Biochemist: The target is the molybdopterin synthase sulfur carrier subunit from Leeuwenhoekiella.

Target sequence: MLIRPKLWLKYKRLFNMEVTLKYFGQLVDVMGSHEEIRSIKAQNTQELLEHLQAQYAISHIPFQLAINQKLVDAEENVKLNEGDVVALLPPYAGG

Starting minibinder: QKLKKLSKQELEMIIELIAIIIQAIKDAKKKIGSSSFEAALKDPVAQKAIRKALKQIERILNQ

Structure prediction before any mutation:
């Protein structure tokens, strides 16, 4: 097998980065805060969404992501970097 | 209704949406290599982001 998977995969799995998560709208109540700094293993927006949706049962809320105030399309998979600020923006459901 | 008080949460979301608009313009200027606001507003990626943000702001203001 590949010698790099043994050690390299181990270090890749240990890579955590700190990101700031900002929550808006109904997400504030679900998440319990407006903002938190979180150490995450996710390397991109899709992995982050999967983790949050699994942990908080929020898959029914079709929110938009913004990284450092830059909107990310739902279909895009954008790389996350150390210190990124990720805003979770639910659509505002008018009556 | 539109002149009713905005909650702190609504205001904070509007502020973030405005920051997103500003960032879209900034990114467009960098992408085209021009400081022209008018040129930045013609960038399709910027237009999409601005339109989405303004639509959400409008919905918050019209609740």
């Amino acid at each position: 097998m590949l010698i790099r998977p043994k050690l390299w995969l181990k270090y890749k799995r240990l890579f955590n980065m700190e990101v700031t998560l900002k929550y808006f709208g109904q997400l504030v109540d679900v998440m319990g805060s407006h903002e938190e700094i979180r150490s995450i293993k996710a390397q991109n927006t899709q992995e982050l969404l999967e983790h949050l949706q699994a942990q908080y049962a929020i898959s029914h809320i079709p929110f938009q992501l913004a990284i450092n105030q830059k909107l990310v399309d739902a279909e895009e998979n954008v790389k996350l970097n150390e210190g990124d600020v990720v805003a979770l923006l639910p659509p505002y459901a008018g009556g | 209704q539109k002149l009713k008080k905005l909650s702190k949460q609504e205001l904070e979301m509007i502020i973030e949406l405005i920051a997103i608009i500003i960032q879209a313009i900034k990114d467009a200027k960098k992408k085209i290599g021009s400081s022209s606001f008018e040129a930045a507003l013609k960038d399709p990626v910027a237009q999409k982001a601005i339109r989405k943000a303004l639509k959400q702001i409008e919905r918050i203001l019209n609740q």

Every structure and binding effect we discuss is computed rather than measured. What happens in the first round, with E10Y/E16H/K48H/I60L in the binder?

Structural biologist: Predicted affinity is lower, so the starting design remains the running best. Binder Glu16 in helix 1 and Lys48 in helix 3 form salt bridges with target Lys22 and Asp73, respectively, and the mostly neutral histidines keep neither. Binder Tyr10 rests against target Ala93, giving up a hydrogen bond to target Tyr92, while Leu60 touches that ring as the binder's isoleucine does. The lost polar contacts are a plausible cost, though no edit is isolated.

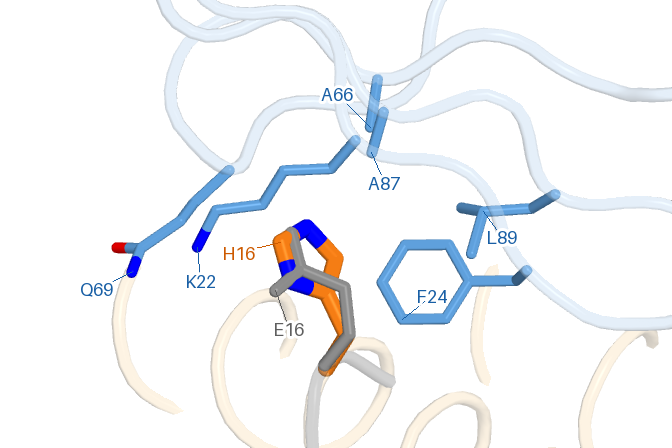
E16H near target Lys22, Phe24, Ala87 and Leu89, with the old side chain gray, the new one orange and target residues blue. Each close-up shows one of several predicted models, with close polar atoms joined by dashes; only those that persist from model to model count as bonds in the text.

Biochemist: What about E10H/A49L?

Structural biologist: Predicted affinity is about the same, and neither edit is kept. Binder His10 lies against target Tyr92 and Ala93 without the glutamate's hydrogen bond. In helix 3, binder Leu49 reaches target Lys70 and Leu71, but binder Lys52 loses its contact with that leucine. The gains and losses may cancel.

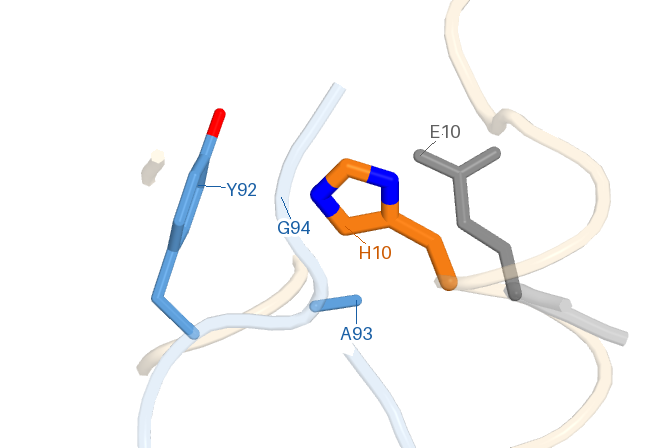
E10H beside target Tyr92, Ala93 and Gly94.

Biochemist: How does E16S/K48H fare?

Structural biologist: It comes out far behind in the prediction and is dropped. The binder cannot be placed reliably, so there are no new contacts to read. Both of its salt-bridging residues are replaced, and serine is probably too short to cover target Phe24 and Ala87 as binder Glu16 does.

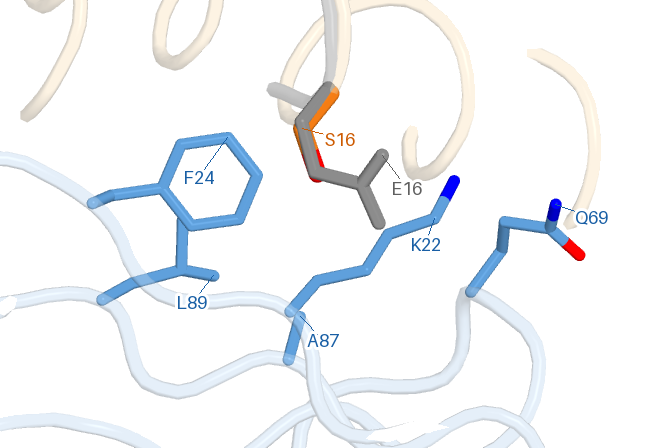
E16S with target Lys22, Phe24, Ala87 and Leu89.

Biochemist: And I20F on its own?

Structural biologist: That is expected to reduce affinity greatly, so isoleucine stays. Binder Ile20, in helix 1, nestles against target Ala66, Gln69 and Leu71, whereas the variant has no dependable binding position. Both side chains are hydrophobic, which suggests a problem of shape: a broad, rigid ring may not fit there.

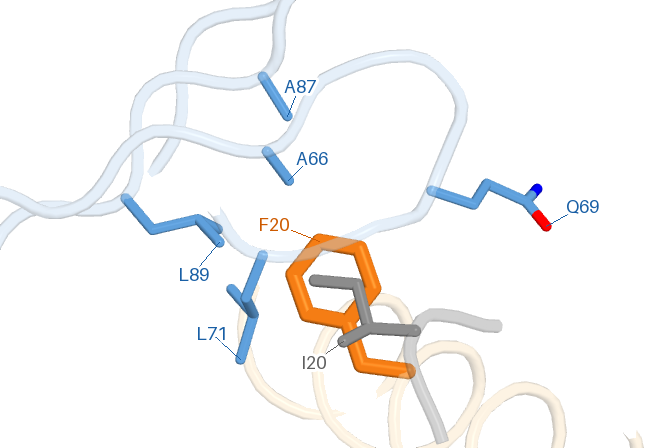
I20F among target Ala66, Gln69 and Leu71.

Biochemist: What does I18T do?

Structural biologist: The predicted effect is neutral, and the edit is set aside. Neither isoleucine nor threonine at this helix 1 position makes a steady contact with the target, which probably explains why a smaller, more polar residue is tolerated.

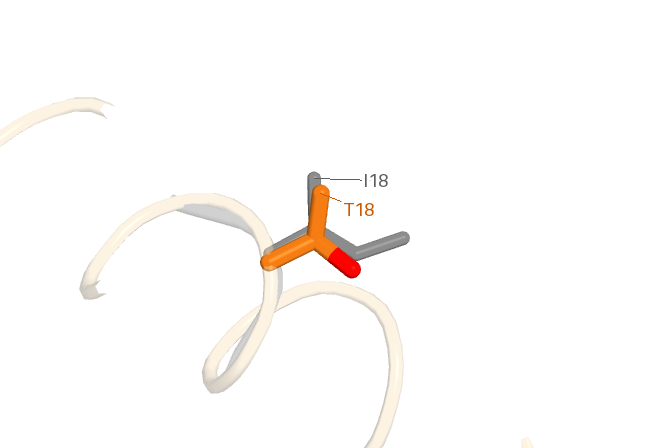
I18T, with no target residue close enough to be drawn.

Biochemist: How about R59W?

Structural biologist: It comes out level in the prediction and is not kept. Binder Arg59, in helix 3, only grazes target Tyr92, while tryptophan spreads over target Tyr92, Ala93 and Gly94. Meanwhile, binder Gln63 loses its contact with that tyrosine, possibly offsetting the extra coverage of the loop.

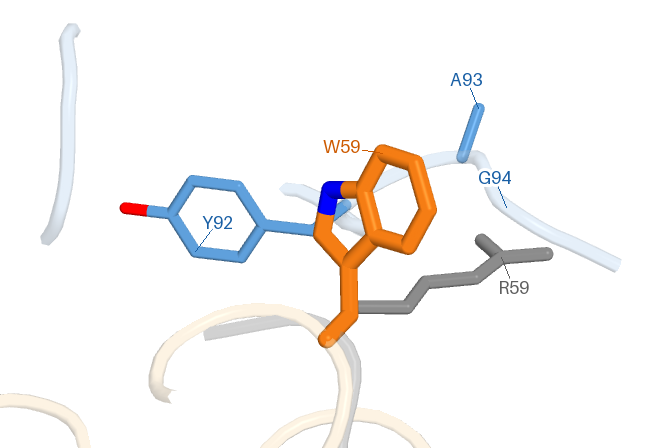
R59W alongside target Tyr92, Ala93 and Gly94.

Biochemist: What comes of E12I/E16P?

Structural biologist: The predicted effect is strongly negative, and both edits are discarded. No convincing complex emerges. In the running best, binder Glu12 touches target His34, and binder Glu16 pairs with target Lys22. Proline removes that pairing's negative charge and, lacking a backbone amide hydrogen, may also disrupt helix 1. The isoleucine's share is unknown.

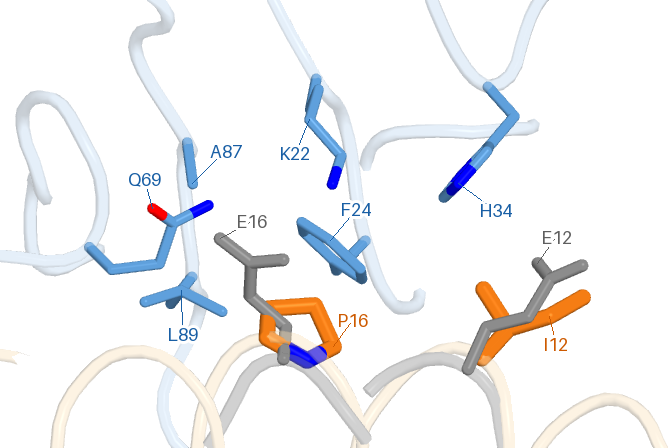
E12I/E16P laid onto the earlier design's pose, near target Lys22, Phe24 and His34.

Biochemist: What about L17W?

Structural biologist: It is predicted to bind better and becomes the running best. Binder Leu17, in helix 1, has no steady target contact, but tryptophan reaches target Gln64, Leu71 and Leu89. Its large ring probably fills space that leucine leaves open, burying hydrophobic surface. Binder Glu16 also gains contact with target Leu89, and binder Gln56 forms a hydrogen bond to the backbone of target Tyr92.

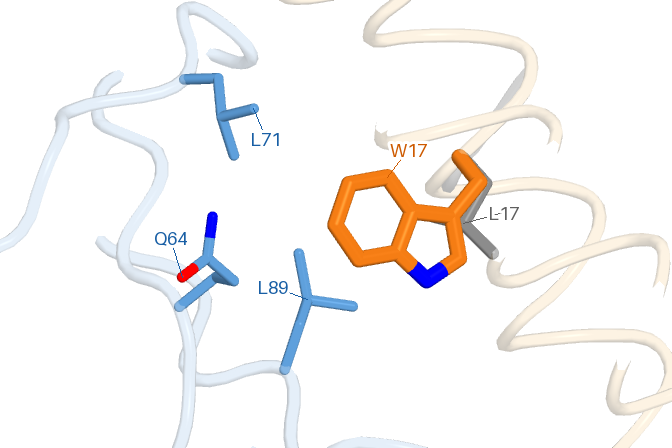
L17W with target Gln64, Leu71 and Leu89.

Biochemist: From there, how does W17Y/A19E compare?

Structural biologist: Predicted affinity hardly moves, so the binder keeps Trp17 and Ala19. Tyrosine hydrogen-bonds to target Gln64 and still meets target Leu89, but no longer Leu71. Binder Glu19 only brushes target Lys22 and Gln69, whereas alanine sits against the latter. Among other shifts, binder Asp27 gains a salt bridge to target Lys70, while hydrogen bonds to target Tyr92 disappear. These exchanges may balance out.

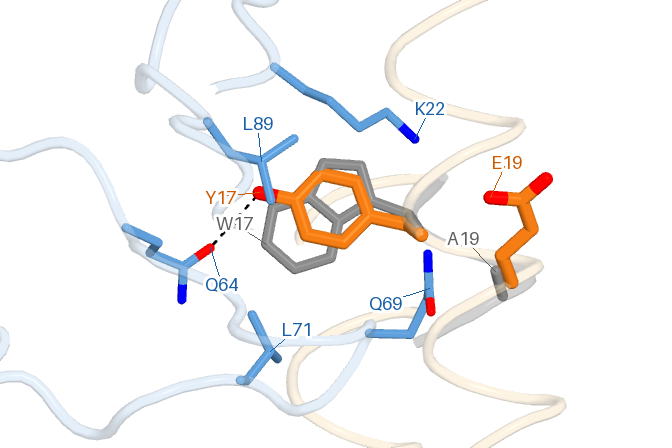
W17Y/A19E near target Lys22, Gln64, Gln69, Leu71 and Leu89.

Biochemist: And D27T?

Structural biologist: The prediction is essentially unchanged, and aspartate stays. Either residue at this helix 1 position only skims target Lys70, so there seems little to lose. Binder Arg59 picks up a hydrogen bond to the backbone of target Tyr92, without evident benefit.

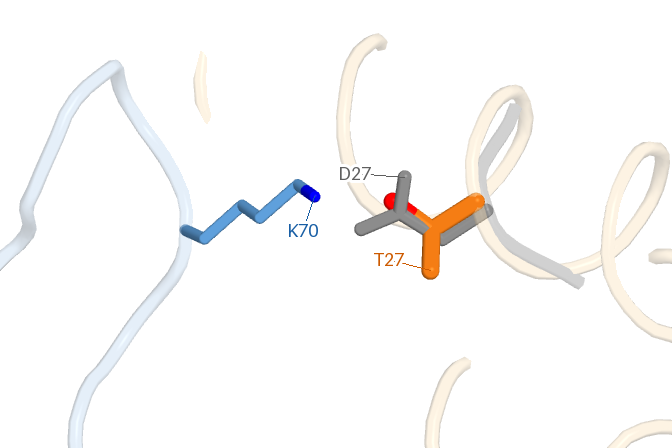
D27T next to target Lys70.

Biochemist: What happens with Q9D/M13Y?

Structural biologist: The pair is expected to enhance affinity, and both helix 1 edits join the running best. Binder Met13 at this stage touches just target Phe24. Tyrosine lies against target Phe24, Leu89 and Tyr92 and hydrogen-bonds to the backbone of target Pro90 and Tyr92. A ring tipped with a hydroxyl seems well suited to a hydrophobic patch bordered by exposed backbone. However, binder Asp9 also hydrogen-bonds to target His34, where glutamine merely grazes target Val28, so either edit could contribute.

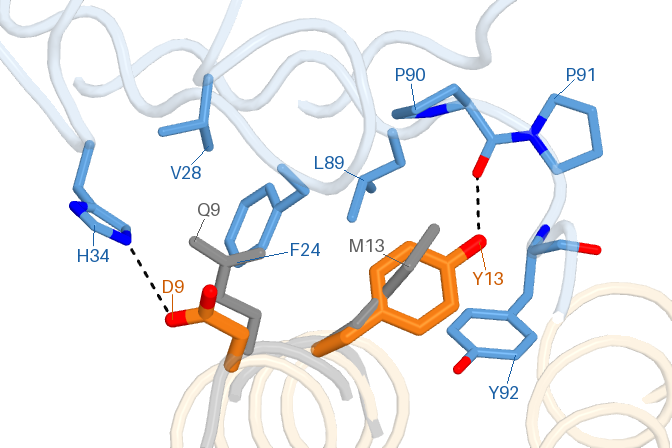
Q9D/M13Y with target Phe24, His34, Leu89, Pro90 and Tyr92.

Biochemist: How does Y13M/D43Y turn out?

Structural biologist: It is predicted to bind worse and is not carried forward. Methionine retains only the contact with target Phe24, and binder Asp9 loses its hydrogen bond to target His34. Binder position 43, in a loop, has no steady target contact with either residue, so losing Tyr13 is the likelier cause.

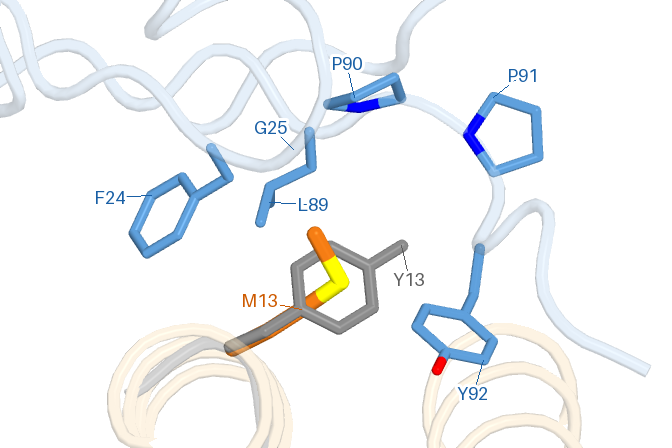
Y13M beside target Phe24, Leu89, Pro90 and Tyr92.

Biochemist: What about the round with Y13G/A19Y/I20H/Q56F?

Structural biologist: Predicted affinity is far lower, so the running best stands. The binder has no trustworthy placement. Glycine removes the ring of binder Tyr13 and tends to loosen helices, while binder positions 19 and 20 both acquire rings beside target Gln69. Phenylalanine cannot reproduce the side-chain hydrogen bonding of binder Gln56, whose partner is the backbone of target Tyr92. Any of these could matter.

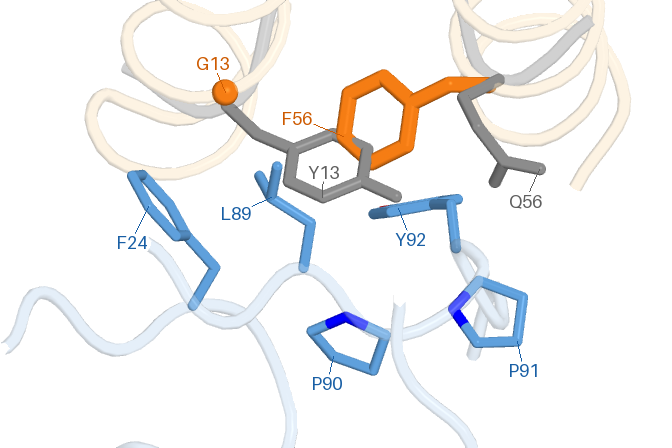
Y13G/Q56F laid onto the earlier design's pose, near target Phe24, Leu89, Pro91 and Tyr92.

Biochemist: And E12D/K52T/Q56M/I60M?

Structural biologist: This set comes out ahead in the prediction and becomes the running best. In helix 3, binder Thr52 keeps the lysine's contact with target Leu71 and adds target Gln64. Binder Met56 also reaches that glutamine and stays against target Pro91, giving up the hydrogen bond to target Tyr92. Binder Met60 still touches that tyrosine, and binder Asp12, like the glutamate, hardly meets target Phe24.

Elsewhere, binder Arg59 engages target Pro91 and the Tyr92 backbone, binder Glu10 and Gln63 lose hydrogen bonds to target Tyr92, and binder Ile20 loses contact with target Leu71. Closer packing around target Gln64 may explain the gain, but no single edit can take the credit.

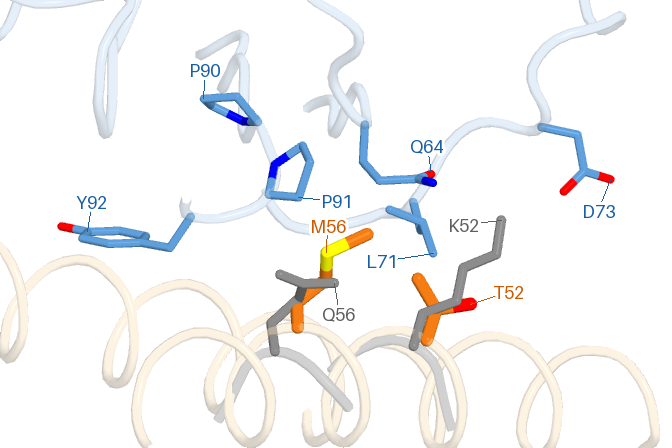
K52T/Q56M with target Gln64, Leu71, Pro91 and Tyr92.

Biochemist: What does Y13L/E16D do?

Structural biologist: It is predicted to bind much worse, and neither edit is kept. Binder Leu13 touches target Phe24, Leu89, Pro90, Tyr92 and Ala93, but lacks the tyrosine's hydrogen bond to the Pro90 backbone. The shorter binder Asp16 preserves the salt bridge to target Lys22 yet no longer reaches target Ala87 or Leu89. Binder Gln23 and Thr52 also lose contact with target Lys70 and Gln64, respectively. Preserving hydrophobicity and charge is apparently not enough, although the two edits cannot be separated.

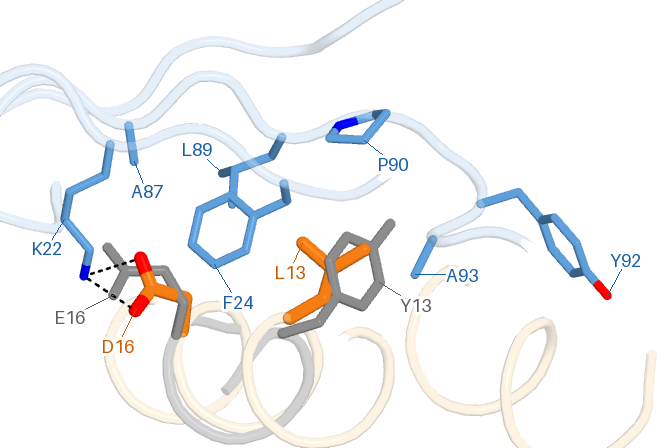
Y13L/E16D near target Lys22, Phe24, Ala87, Leu89 and Pro90.

Biochemist: How about R59Q?

Structural biologist: Predicted affinity stays about level, and arginine remains. Binder Arg59 leans on target Pro91 and hydrogen-bonds to the backbone of target Tyr92, whereas glutamine scarcely reaches the proline. The contacts alone don't explain why this costs so little.

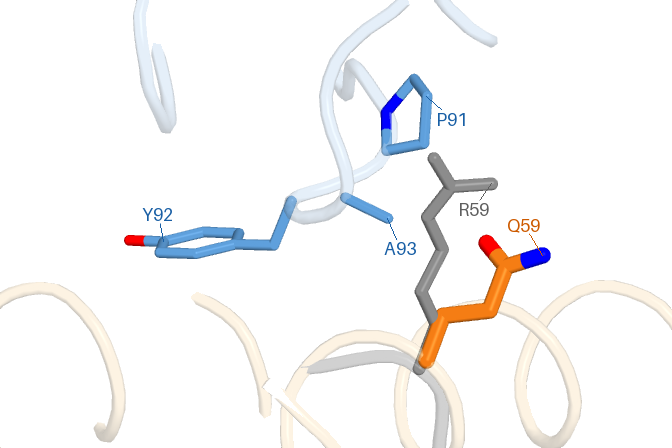
R59Q beside target Pro91, Tyr92 and Ala93.

Biochemist: Which design is best overall?

Structural biologist: The one carrying Q9D/E12D/M13Y/L17W/K52T/Q56M/I60M. It is predicted to bind far better than the start, with a confidently modelled interface.

Final sequence: QKLKKLSKDELDYIIEWIAIIIQAIKDAKKKIGSSSFEAALKDPVAQKAIRTALKMIERMLNQ

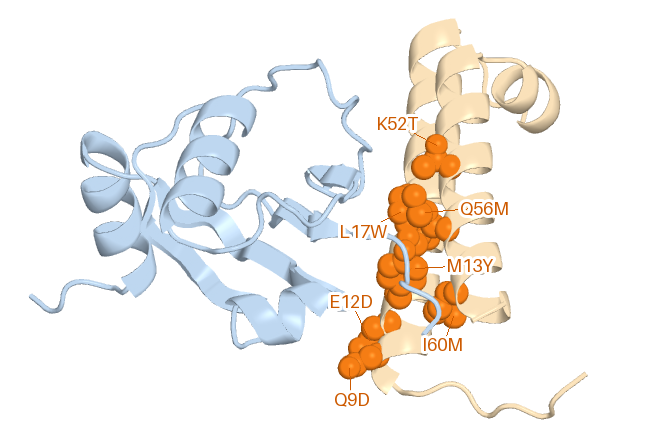
The whole final complex, with the target pale blue, the binder pale orange and side chains that differ from the start as orange spheres.

Biochemist: So what does this target want from a binder?

Structural biologist: The predictions favor aromatic residues at two places on binder helix 1. Trp17, the one gain traced to a single edit, covers target Gln64, Leu71 and Leu89, and tyrosine there appears tolerated. Binder Tyr13 covers target Phe24, Leu89 and Tyr92 while hydrogen-bonding to the Pro90 backbone. Nearby, they favor the charge and reach of binder Glu16 toward target Lys22, Ala87 and Leu89, and the compact binder Ile20 against target Ala66 and Gln69.

With less certainty, they favor binder Asp9 by target His34, binder Thr52 and Met56 around target Gln64, and binder Lys48 opposite target Asp73. The edits tried at binder positions 18, 27 and 59 make little predicted difference. The predictions argue against a ring at binder position 20 and, from combined edits, against replacing Tyr13, shortening or neutralizing Glu16, or putting proline or glycine into this stretch of helix 1.